# Mutating a nanobody against a muconolactone Delta-isomerase family protein

The target is a muconolactone Delta-isomerase family protein from Aurantimicrobium, and the sequence used here may cover just one domain. Its binding site is a largely hydrophobic surface formed by helices and strands, with a few charged side chains among them.

Target sequence: MSEFMVISTFKPGTDMSDVMKVVEEEKLKVKELQAAGRMGQIFLAVPQGKVFINLDAEDAVAAEAAVKELPMSAWWDLEVFTLSGKA

The binder is a nanobody, a single antibody domain of 118 residues.

Starting sequence: EVQLVESGGGLVQPGGSLRLSCTASGMISGLNTMGWYRQAPGNQRELAATITGDGVTKYADSVKGRFTISRDKNTVYLQMNSLKPEDTAVYYCHLFQFIYLNGAKNYWGQGTQVTVSS

Co-folded model of the target and the binder:
Amino acid sequence: MSEFMVISTFKPGTDMSDVMKVVEEEKLKVKELQAAGRMGQIFLAVPQGKVFINLDAEDAVAAEAAVKELPMSAWWDLEVFTLSGKA
Amino acid sequence: EVQLVESGGGLVQPGGSLRLSCTASGMISGLNTMGWYRQAPGNQRELAATITGDGVTKYADSVKGRFTISRDKNTVYLQMNSLKPEDTAVYYCHLFQFIYLNGAKNYWGQGTQVTVSS
């Protein structure tokens, strides 16, 4: 298992009313993934509209797949970074 | 906390023009919509125009072709041309923003009176 940071950015033109329809499902899925030890802390860059999601996964493909289990990922562009450690 | 500061209302003759502005201050999410709603006496508040952070606009049918919404970061402008008496209303600046896992919030300005005298 390796540690990853996935940076999620809402795509241009995202309809916020559609996003709001899945907020409760999103919250439940986050809790499920965190309880399973697959998802760690989530950090927000609110003015930039970015969500930073810490994950433990076998590889970068698996980390991305875990983020795609989140309903809101339908509106995200994702960047995946392998974390080598803390400074 | 978000604050909205509006300006630009007033009294104008039919056919005239006004420009409204509104600046949002505080923590503003990158996923938001700003705009203007209006309320005439005895009527419900209705959308006039909205614009998203990435520039997508929406207009009420009653103002299309006469009103233009524009935006520079957290300041929104409404250019109102060819004004008619039926445009007389209090115009409210509106911010709707979403913060991941915290939900969405609506913010309203105090309103600015636009009066088109007949």
């Amino acid at each position: 298992m390796s540690e990853f940071m996935v940076i999620s950015t809402f795509k241009p033109g995202t309809d916020m009313s559609d996003v709001m329809k899945v907020v409760e499902e999103e919250k439940l899925k986050v809790k499920e993934l965190q309880a399973a030890g697959r998802m760690g802390q989530i950090f927000l860059a609110v003015p930039q509209g970015k969500v930073f999601i810490n994950l433990d996964a076998e590889d970068a493909v698996a980390a991305e797949a875990a983020v795609k289990e989140l309903p809101m990922s339908a509106w995200w562009d994702l960047e995946v970074f392998t974390l080598s450690g803390k400074a | 906390e978000v604050q909205l500061v509006e300006s630009g209302g007033g009294l104008v003759q039919p056919g005239g023009s006004l420009r409204l502005s509104c600046t949002a201050s505080g923590m503003i999410s990158g996923l938001n919509t700003m705009g203007w709603y209006r309320q005439a006496p005895g009527n419900q508040r209705e959308l006039a125009a909205t614009i998203t952070g990435d520039g997508v606009t929406k207009y009420a049918d009653s103002v299309k072709g006469r009103f233009t919404i524009s935006r520079d970061k957290n300041t929104v402008y409404l250019q109102m041309n060819s004004l008619k008496p039926e445009d007389t209303a209090v115009y409210y600046c509106h911010l709707f923003q979403f913060i991941y896992l915290n939900g969405a919030k609506n913010y309203w300005g105090q309103g600015t009176q636009v009066t088109v005298s007949s």

Both chains are numbered sequentially, without an antibody numbering scheme. All structures and binding effects here are computed rather than measured, and may be mistaken.

In the starting model, the nanobody's CDR3 loop makes most of the contacts. Its Phe98 sits among target Phe10, Met16, Val19, Met20, Val23 and Met72, its Tyr100 reaches target Glu26, and its Ile99 rests against target Val46. CDR1 also meets Val46, while CDR2 touches the target loop at Pro12 and Gly13.

Each step mutates the working design, the best-ranked sequence up to that point, and is compared with it. Mutated positions always belong to the nanobody.

## Step 1: Asn102→Glu

Asn102→Glu in CDR3 is predicted to be beneficial. Neither side chain has a stable contact with the target, and elsewhere nanobody Asp54 loosens its contact with target Pro12. The added negative charge might affect the loop's shape or longer-range electrostatics, but the contacts do not explain the gain. Glu102 joins the working design.

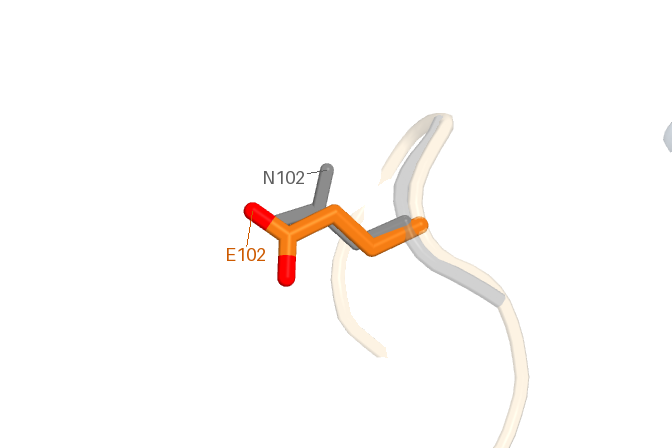
Asn102→Glu, with the old side chain in gray and the new one in orange; target residues, blue in these close-ups, are too distant to appear here. In every panel, a dashed line is a polar contact in that particular model; a bond that most other predictions lack is treated as absent in the text.

## Step 2: Leu31→Asp, Leu101→Arg and Gly103→Thr

With Leu31→Asp, Leu101→Arg and Gly103→Thr, predicted affinity decreases sharply, and the nanobody can no longer be placed reliably. In the working design, Leu31 of CDR1 lies against target Phe10 and Gly49. In CDR3, Leu101 meets target Lys27 and Val30, and Gly103 grazes Met20. Replacing both leucines with charged residues plausibly spoils hydrophobic contacts, though no single mutation can be blamed. All three are discarded.

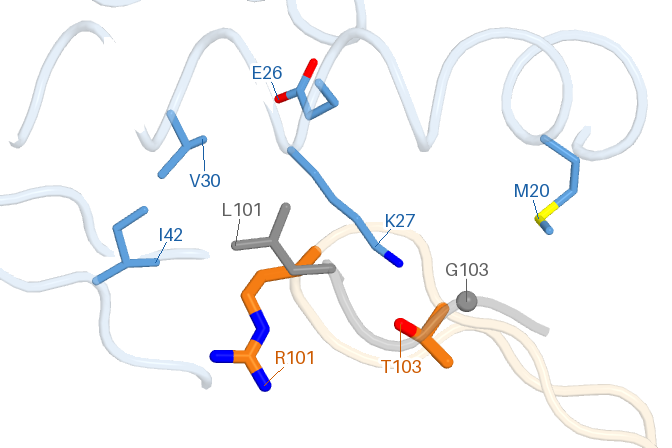
Leu101→Arg and Gly103→Thr near target Met20, Lys27 and Val30, with the variant overlaid on the earlier design's pose.

## Step 3: Tyr100→Ile

Tyr100→Ile underperforms badly in silico and yields no dependable binding pose. The CDR3 tyrosine hydrogen-bonds to target Glu26 and nestles among Ile42, Leu44, Val51, Met72 and Trp76. Isoleucine is hydrophobic too, but it is shorter, branches near the backbone and has no hydroxyl. It probably cannot fill this pocket, and it offers the glutamate no polar partner. Tyr100 stays.

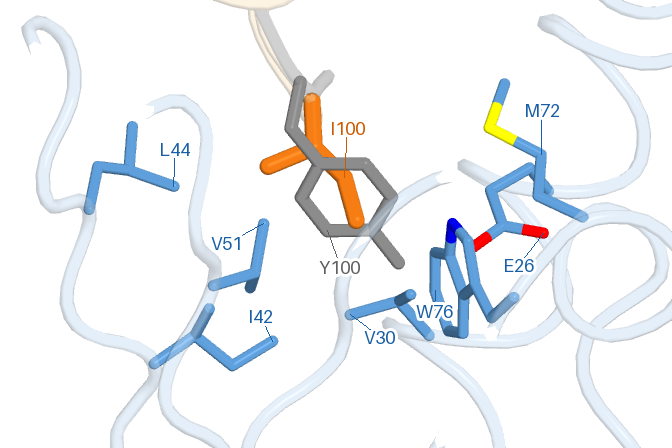
Tyr100→Ile among target Glu26, Ile42, Leu44, Val51, Met72 and Trp76.

## Step 4: Ser29→Tyr

The predicted effect of Ser29→Tyr in CDR1 is negative. Serine only brushes target Val46 and Pro47, whereas tyrosine settles against Val46. Nanobody Leu31 and Val56 also gain contacts, with target Met16 and Pro12 respectively. However, nanobody Met27 loses its hold on Val46 and Pro47, and Gly30 loses its backbone hydrogen bond to Pro47. The larger side chain seems to win its contact by displacing its neighbors, and it is not kept.

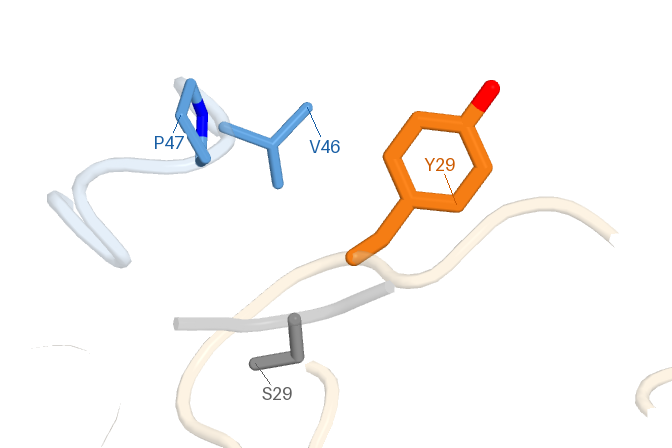
Ser29→Tyr beside target Val46 and Pro47.

## Step 5: Met27→Phe, Ser29→Asn and Asp54→Arg

The combination of Met27→Phe, Ser29→Asn and Asp54→Arg ranks far worse. Asn29 contacts target Val46, and Arg54 in CDR2 hydrogen-bonds to the backbone of target Phe10, where aspartate only skimmed Pro12 and Gly13. Yet Phe27 keeps none of methionine's stable contacts with Val46 and Pro47. The backbone bond from nanobody Gly30 to Pro47 disappears, as does the contact of Ile99 with Val46. Disruption of this patch may outweigh the additions, although the mutations cannot be judged separately. The working design is unchanged.

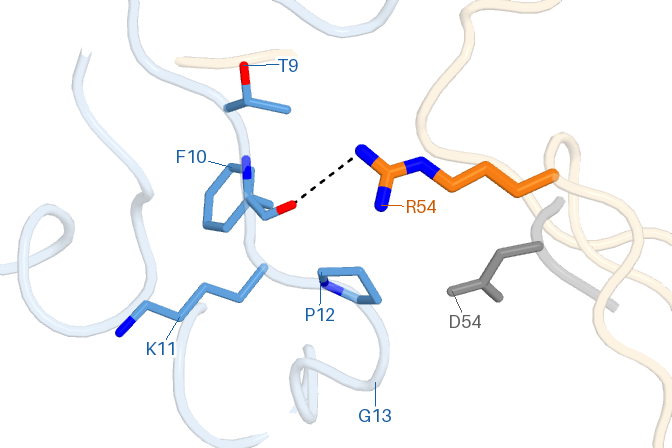
Asp54→Arg near the target stretch from Thr9 to Gly13, including Phe10.

## Step 6: Ile28→Lys, Ser29→Ile and Ala104→Met

Together, Ile28→Lys, Ser29→Ile and Ala104→Met are predicted to be strongly deleterious, leaving the binding pose uncertain. Ile28 and Ser29 in CDR1 sit at the fringe of target Val46 and Pro47, while Ala104 in CDR3 lies against target Met20. Extra bulk at 29 or 104 could crowd the interface, and the new charge at 28 could disturb CDR1, but these possibilities cannot be told apart. None of the mutations is carried forward.

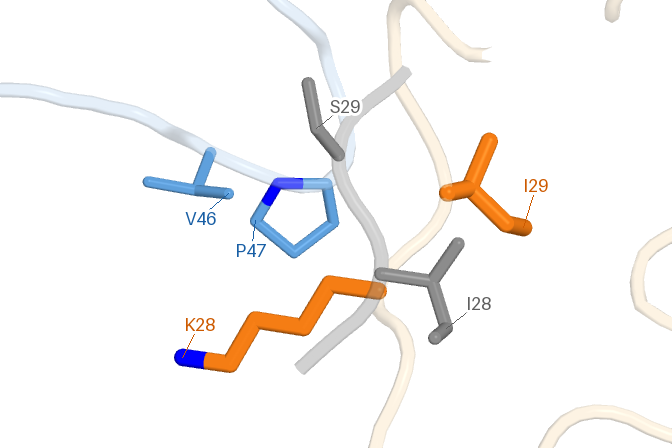
Ile28→Lys and Ser29→Ile near target Val46 and Pro47, with the variant superimposed on the earlier design's pose.

## Step 7: Ser29→Tyr, Gly30→Ser and Thr52→Asn

A variant carrying Ser29→Tyr, Gly30→Ser and Thr52→Asn underperforms by a wide margin in silico. Tyr29 again meets target Val46, and nanobody Met27 again leaves Pro47. Ser30 has only glancing contacts in place of glycine's backbone hydrogen bonds to Val46 and Pro47, and nanobody Leu31 slips off target Gly49. Position 52 in CDR2 has no stable contact either way. The drop exceeds that of Tyr29 alone, suggesting that the other mutations add to the cost in this setting. The variant is set aside.

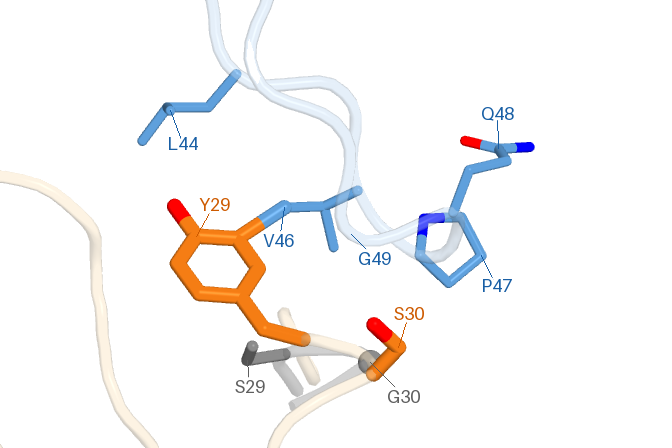
Ser29→Tyr and Gly30→Ser alongside target Val46, Pro47, Gln48 and Gly49.

## Step 8: Gly30→Asn, Asp54→His and Gly103→Arg

Gly30→Asn, Asp54→His and Gly103→Arg are predicted to be neutral as a set. Asn30 retains the backbone bond to target Pro47 but not to Val46. It also rests against Pro47 and Gln48 and hydrogen-bonds to the backbone of Gln48 and Gly49. His54 and Arg103 give up the faint contacts of their predecessors. Gains and losses may cancel, or all may be minor; either way, new hydrogen bonds do not guarantee a better rank. The working design stands.

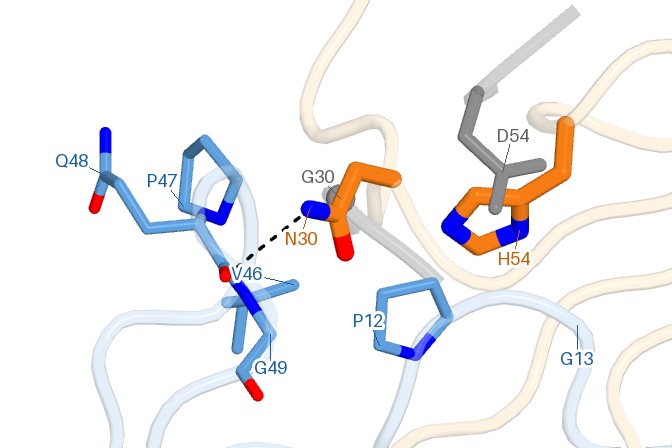
Gly30→Asn and Asp54→His with target Pro12, Gly13 and the stretch from Val46 to Gly49.

## Step 9: Gly30→Leu

Gly30→Leu ranks about the same as the working design. Leucine preserves the backbone bonds to target Val46 and Pro47 and adds a contact with Gln48, while nanobody Leu31 loses target Gly49. Position 30 appears to have room for a side chain but gains little from this one, so glycine is retained.

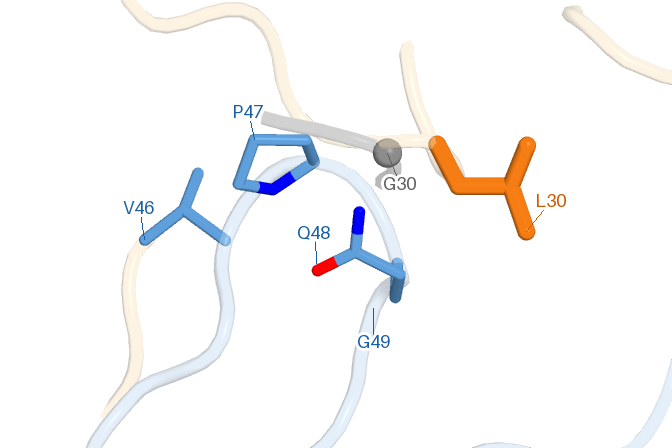
Gly30→Leu next to target Val46, Pro47, Gln48 and Gly49.

## Step 10: Tyr100→Leu

Predicted affinity decreases steeply with Tyr100→Leu, and again no trustworthy pose emerges. Leucine branches farther from the backbone than isoleucine, so branch position alone is unlikely to explain step 3. Both residues lack the ring that spans the hydrophobic pocket and the hydroxyl that can reach target Glu26. The tyrosine remains.

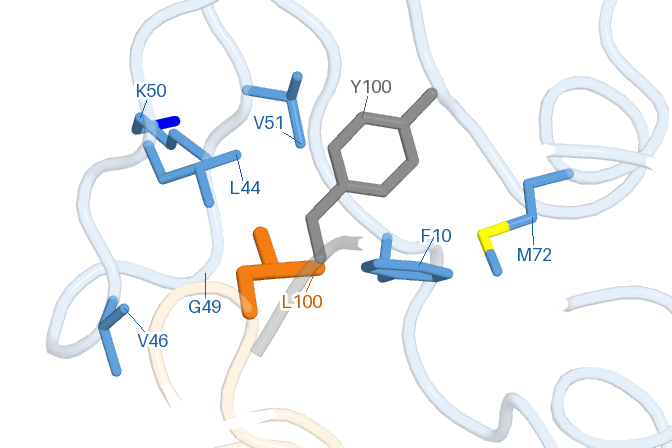
Tyr100→Leu with target Phe10, Leu44, Val46, Val51 and Met72.

## Step 11: Gly30→Ser

On its own, Gly30→Ser leaves predicted affinity essentially unchanged. Serine only skims target Val46 through Gly49, without glycine's backbone bonds, and nanobody Phe96 loses its contact with target Met16. Those backbone bonds therefore seem dispensable here, and Ser30 alone does not account for the large drop in step 7. The mutation is not adopted.

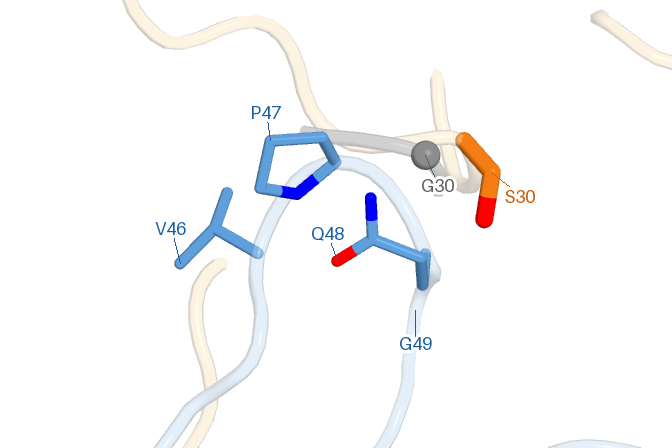
Gly30→Ser near target Val46, Pro47, Gln48 and Gly49.

## Step 12: Ser29→Lys

Ser29→Lys ranks worse. Lysine lies against target Val46, and nanobody Leu31 and Val56 pick up target Met16 and Gly13 respectively. Meanwhile, nanobody Met27 is dislodged from Val46 and Pro47, and Gly30 loses its backbone bond to Val46. Lysine and tyrosine differ chemically yet cause much the same rearrangement, which points to size as the problem. Ser29 is kept.

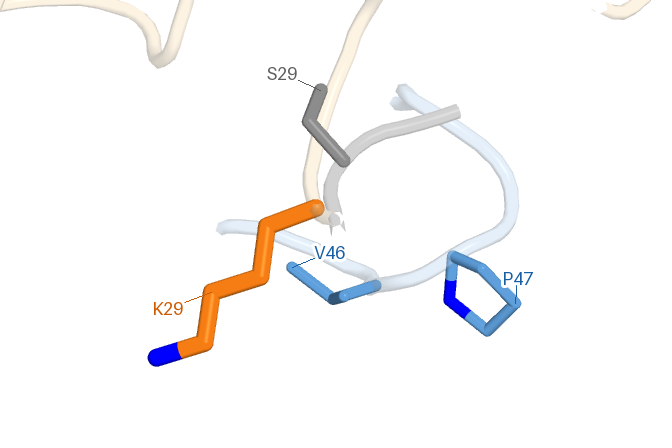
Ser29→Lys beside target Val46 and Pro47.

## Step 13: Leu31→Tyr

The Leu31→Tyr variant outperforms the working design in silico. Tyrosine maintains leucine's contacts with target Phe10 and Gly49 and adds hydrogen bonds to the backbone of both, with no loss elsewhere. This CDR1 position faces both a hydrophobic side chain and accessible backbone groups, which plausibly suits a ring tipped with a hydroxyl. Tyr31 joins Glu102 in the working design.

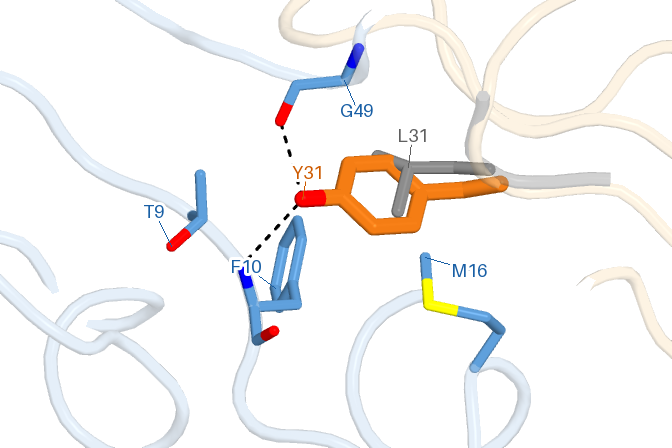
Leu31→Tyr among target Thr9, Phe10, Met16 and Gly49.

## Step 14: Gly103→Phe

Gly103→Phe in CDR3 is predicted to be deleterious. Glycine lightly touches target Met20 and Val23, and phenylalanine does no more than brush Met20, Glu24 and Lys27. The ring finds no pocket and lies near charged residues. It may also restrict a loop that benefits from glycine's flexibility, though the contacts give no firm explanation. Gly103 stays.

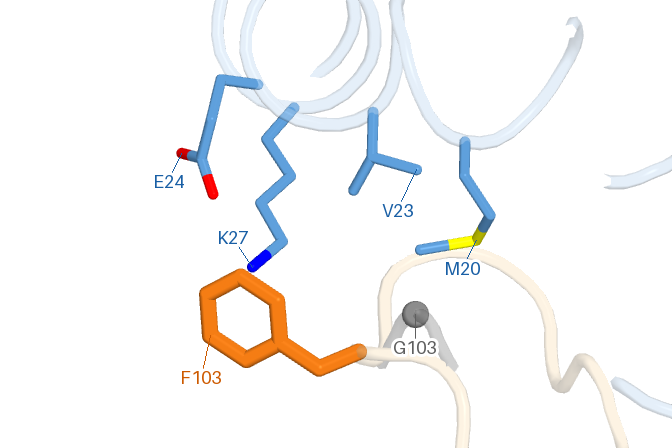
Gly103→Phe near target Met20, Val23, Glu24 and Lys27.

## Step 15: Gly30→Ile, Gly53→Tyr and Phe96→Glu

With Gly30→Ile, Gly53→Tyr and Phe96→Glu, predicted affinity increases. Position 53 in CDR2 previously had no stable contact; as tyrosine, it hydrogen-bonds to the backbone of target Thr14 and rests against Met16. In CDR3, Phe96 had contacted Met16, whereas Glu96 meets Met20. Ile30 keeps the backbone bond to target Pro47 but not to Val46. Elsewhere, nanobody Leu101 gains contact with target Glu26, and Tyr31 loses its hydrogen bond to Gly49.

Tyr53 is a plausible contributor, again pairing a ring contact with a backbone hydrogen bond, but no variant isolates its effect. All three mutations enter the working design.

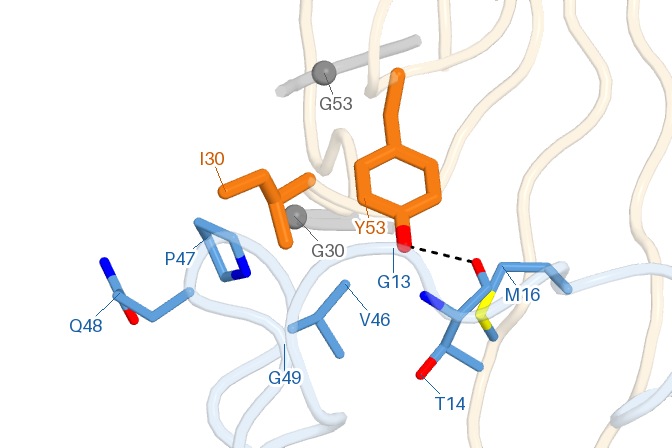
Gly30→Ile and Gly53→Tyr with target Thr14, Met16, Val46 and Pro47.

## Step 16: Tyr100→Met

The predicted effect of Tyr100→Met is strongly negative. Flexible methionine still reaches target Glu26, Leu44, Val51 and Trp76, but it loses the hydrogen bond to Glu26 and the contacts with Ile42 and Met72. Nanobody Ile30 also loses its backbone bond to target Pro47, and Leu101 moves off Glu26. Hydrophobicity alone appears insufficient in this pocket, though the replacements tried cannot separate the value of the ring from that of the hydroxyl. Tyr100 is retained.

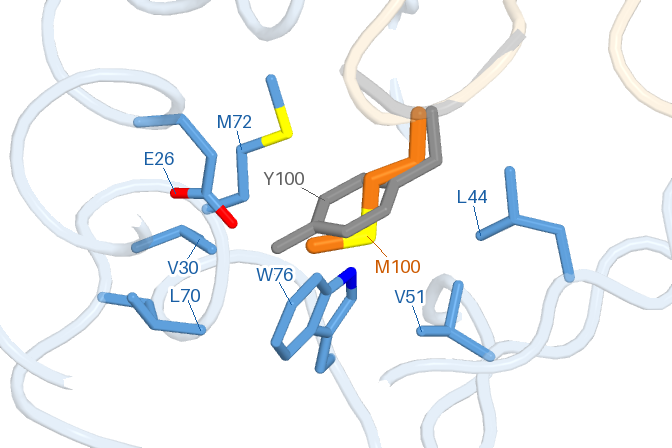
Tyr100→Met among target Glu26, Leu44, Val51, Met72 and Trp76.

## The final design

The best design is the one from step 15, carrying Gly30→Ile, Leu31→Tyr, Gly53→Tyr, Phe96→Glu and Asn102→Glu. It ranks far better than the starting nanobody, and its interface is predicted with confidence.

Final sequence: EVQLVESGGGLVQPGGSLRLSCTASGMISIYNTMGWYRQAPGNQRELAATITYDGVTKYADSVKGRFTISRDKNTVYLQMNSLKPEDTAVYYCHLEQFIYLEGAKNYWGQGTQVTVSS

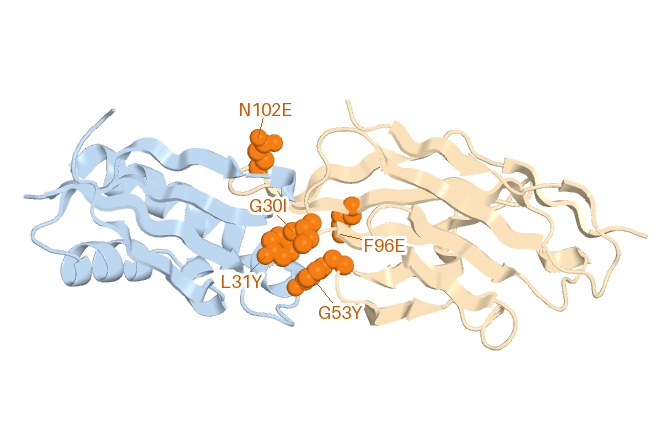
The whole final complex, with the target in pale blue, the nanobody in pale orange and side chains that differ from the start as orange spheres.

## What the predictions favor against this target

The predictions most clearly favor tyrosine at nanobody position 100, filling the hydrophobic pocket and hydrogen-bonding to target Glu26. Around it, Phe98 covers the patch containing target Phe10, Met16 and Met20, Ile99 meets Val46, Leu101 lies along Glu26, Lys27 and Val30, and Ala104 meets Met20. These neighbors were never mutated individually, so the case for keeping them hydrophobic rests mainly on their contacts.

In CDR1, the models prefer tyrosine to leucine at 31, against target Phe10, Met16 and Gly49, although its backbone hydrogen bonds do not persist in the final model. They also favor a small residue at 29, which seems to leave Met27 in place on target Val46 and Pro47. Position 30 tolerates varied side chains. Tyr53 and Glu96 are supported only as part of a combination, and Glu102 helps for reasons the contacts do not reveal.

The predictions argue against aliphatic replacements for Tyr100, large side chains at 29, phenylalanine at 103 and, more tentatively, charges in place of the hydrophobic residues at 31 and 101. In these models, a new contact is worth judging by what its neighbors lose as well as by what it adds.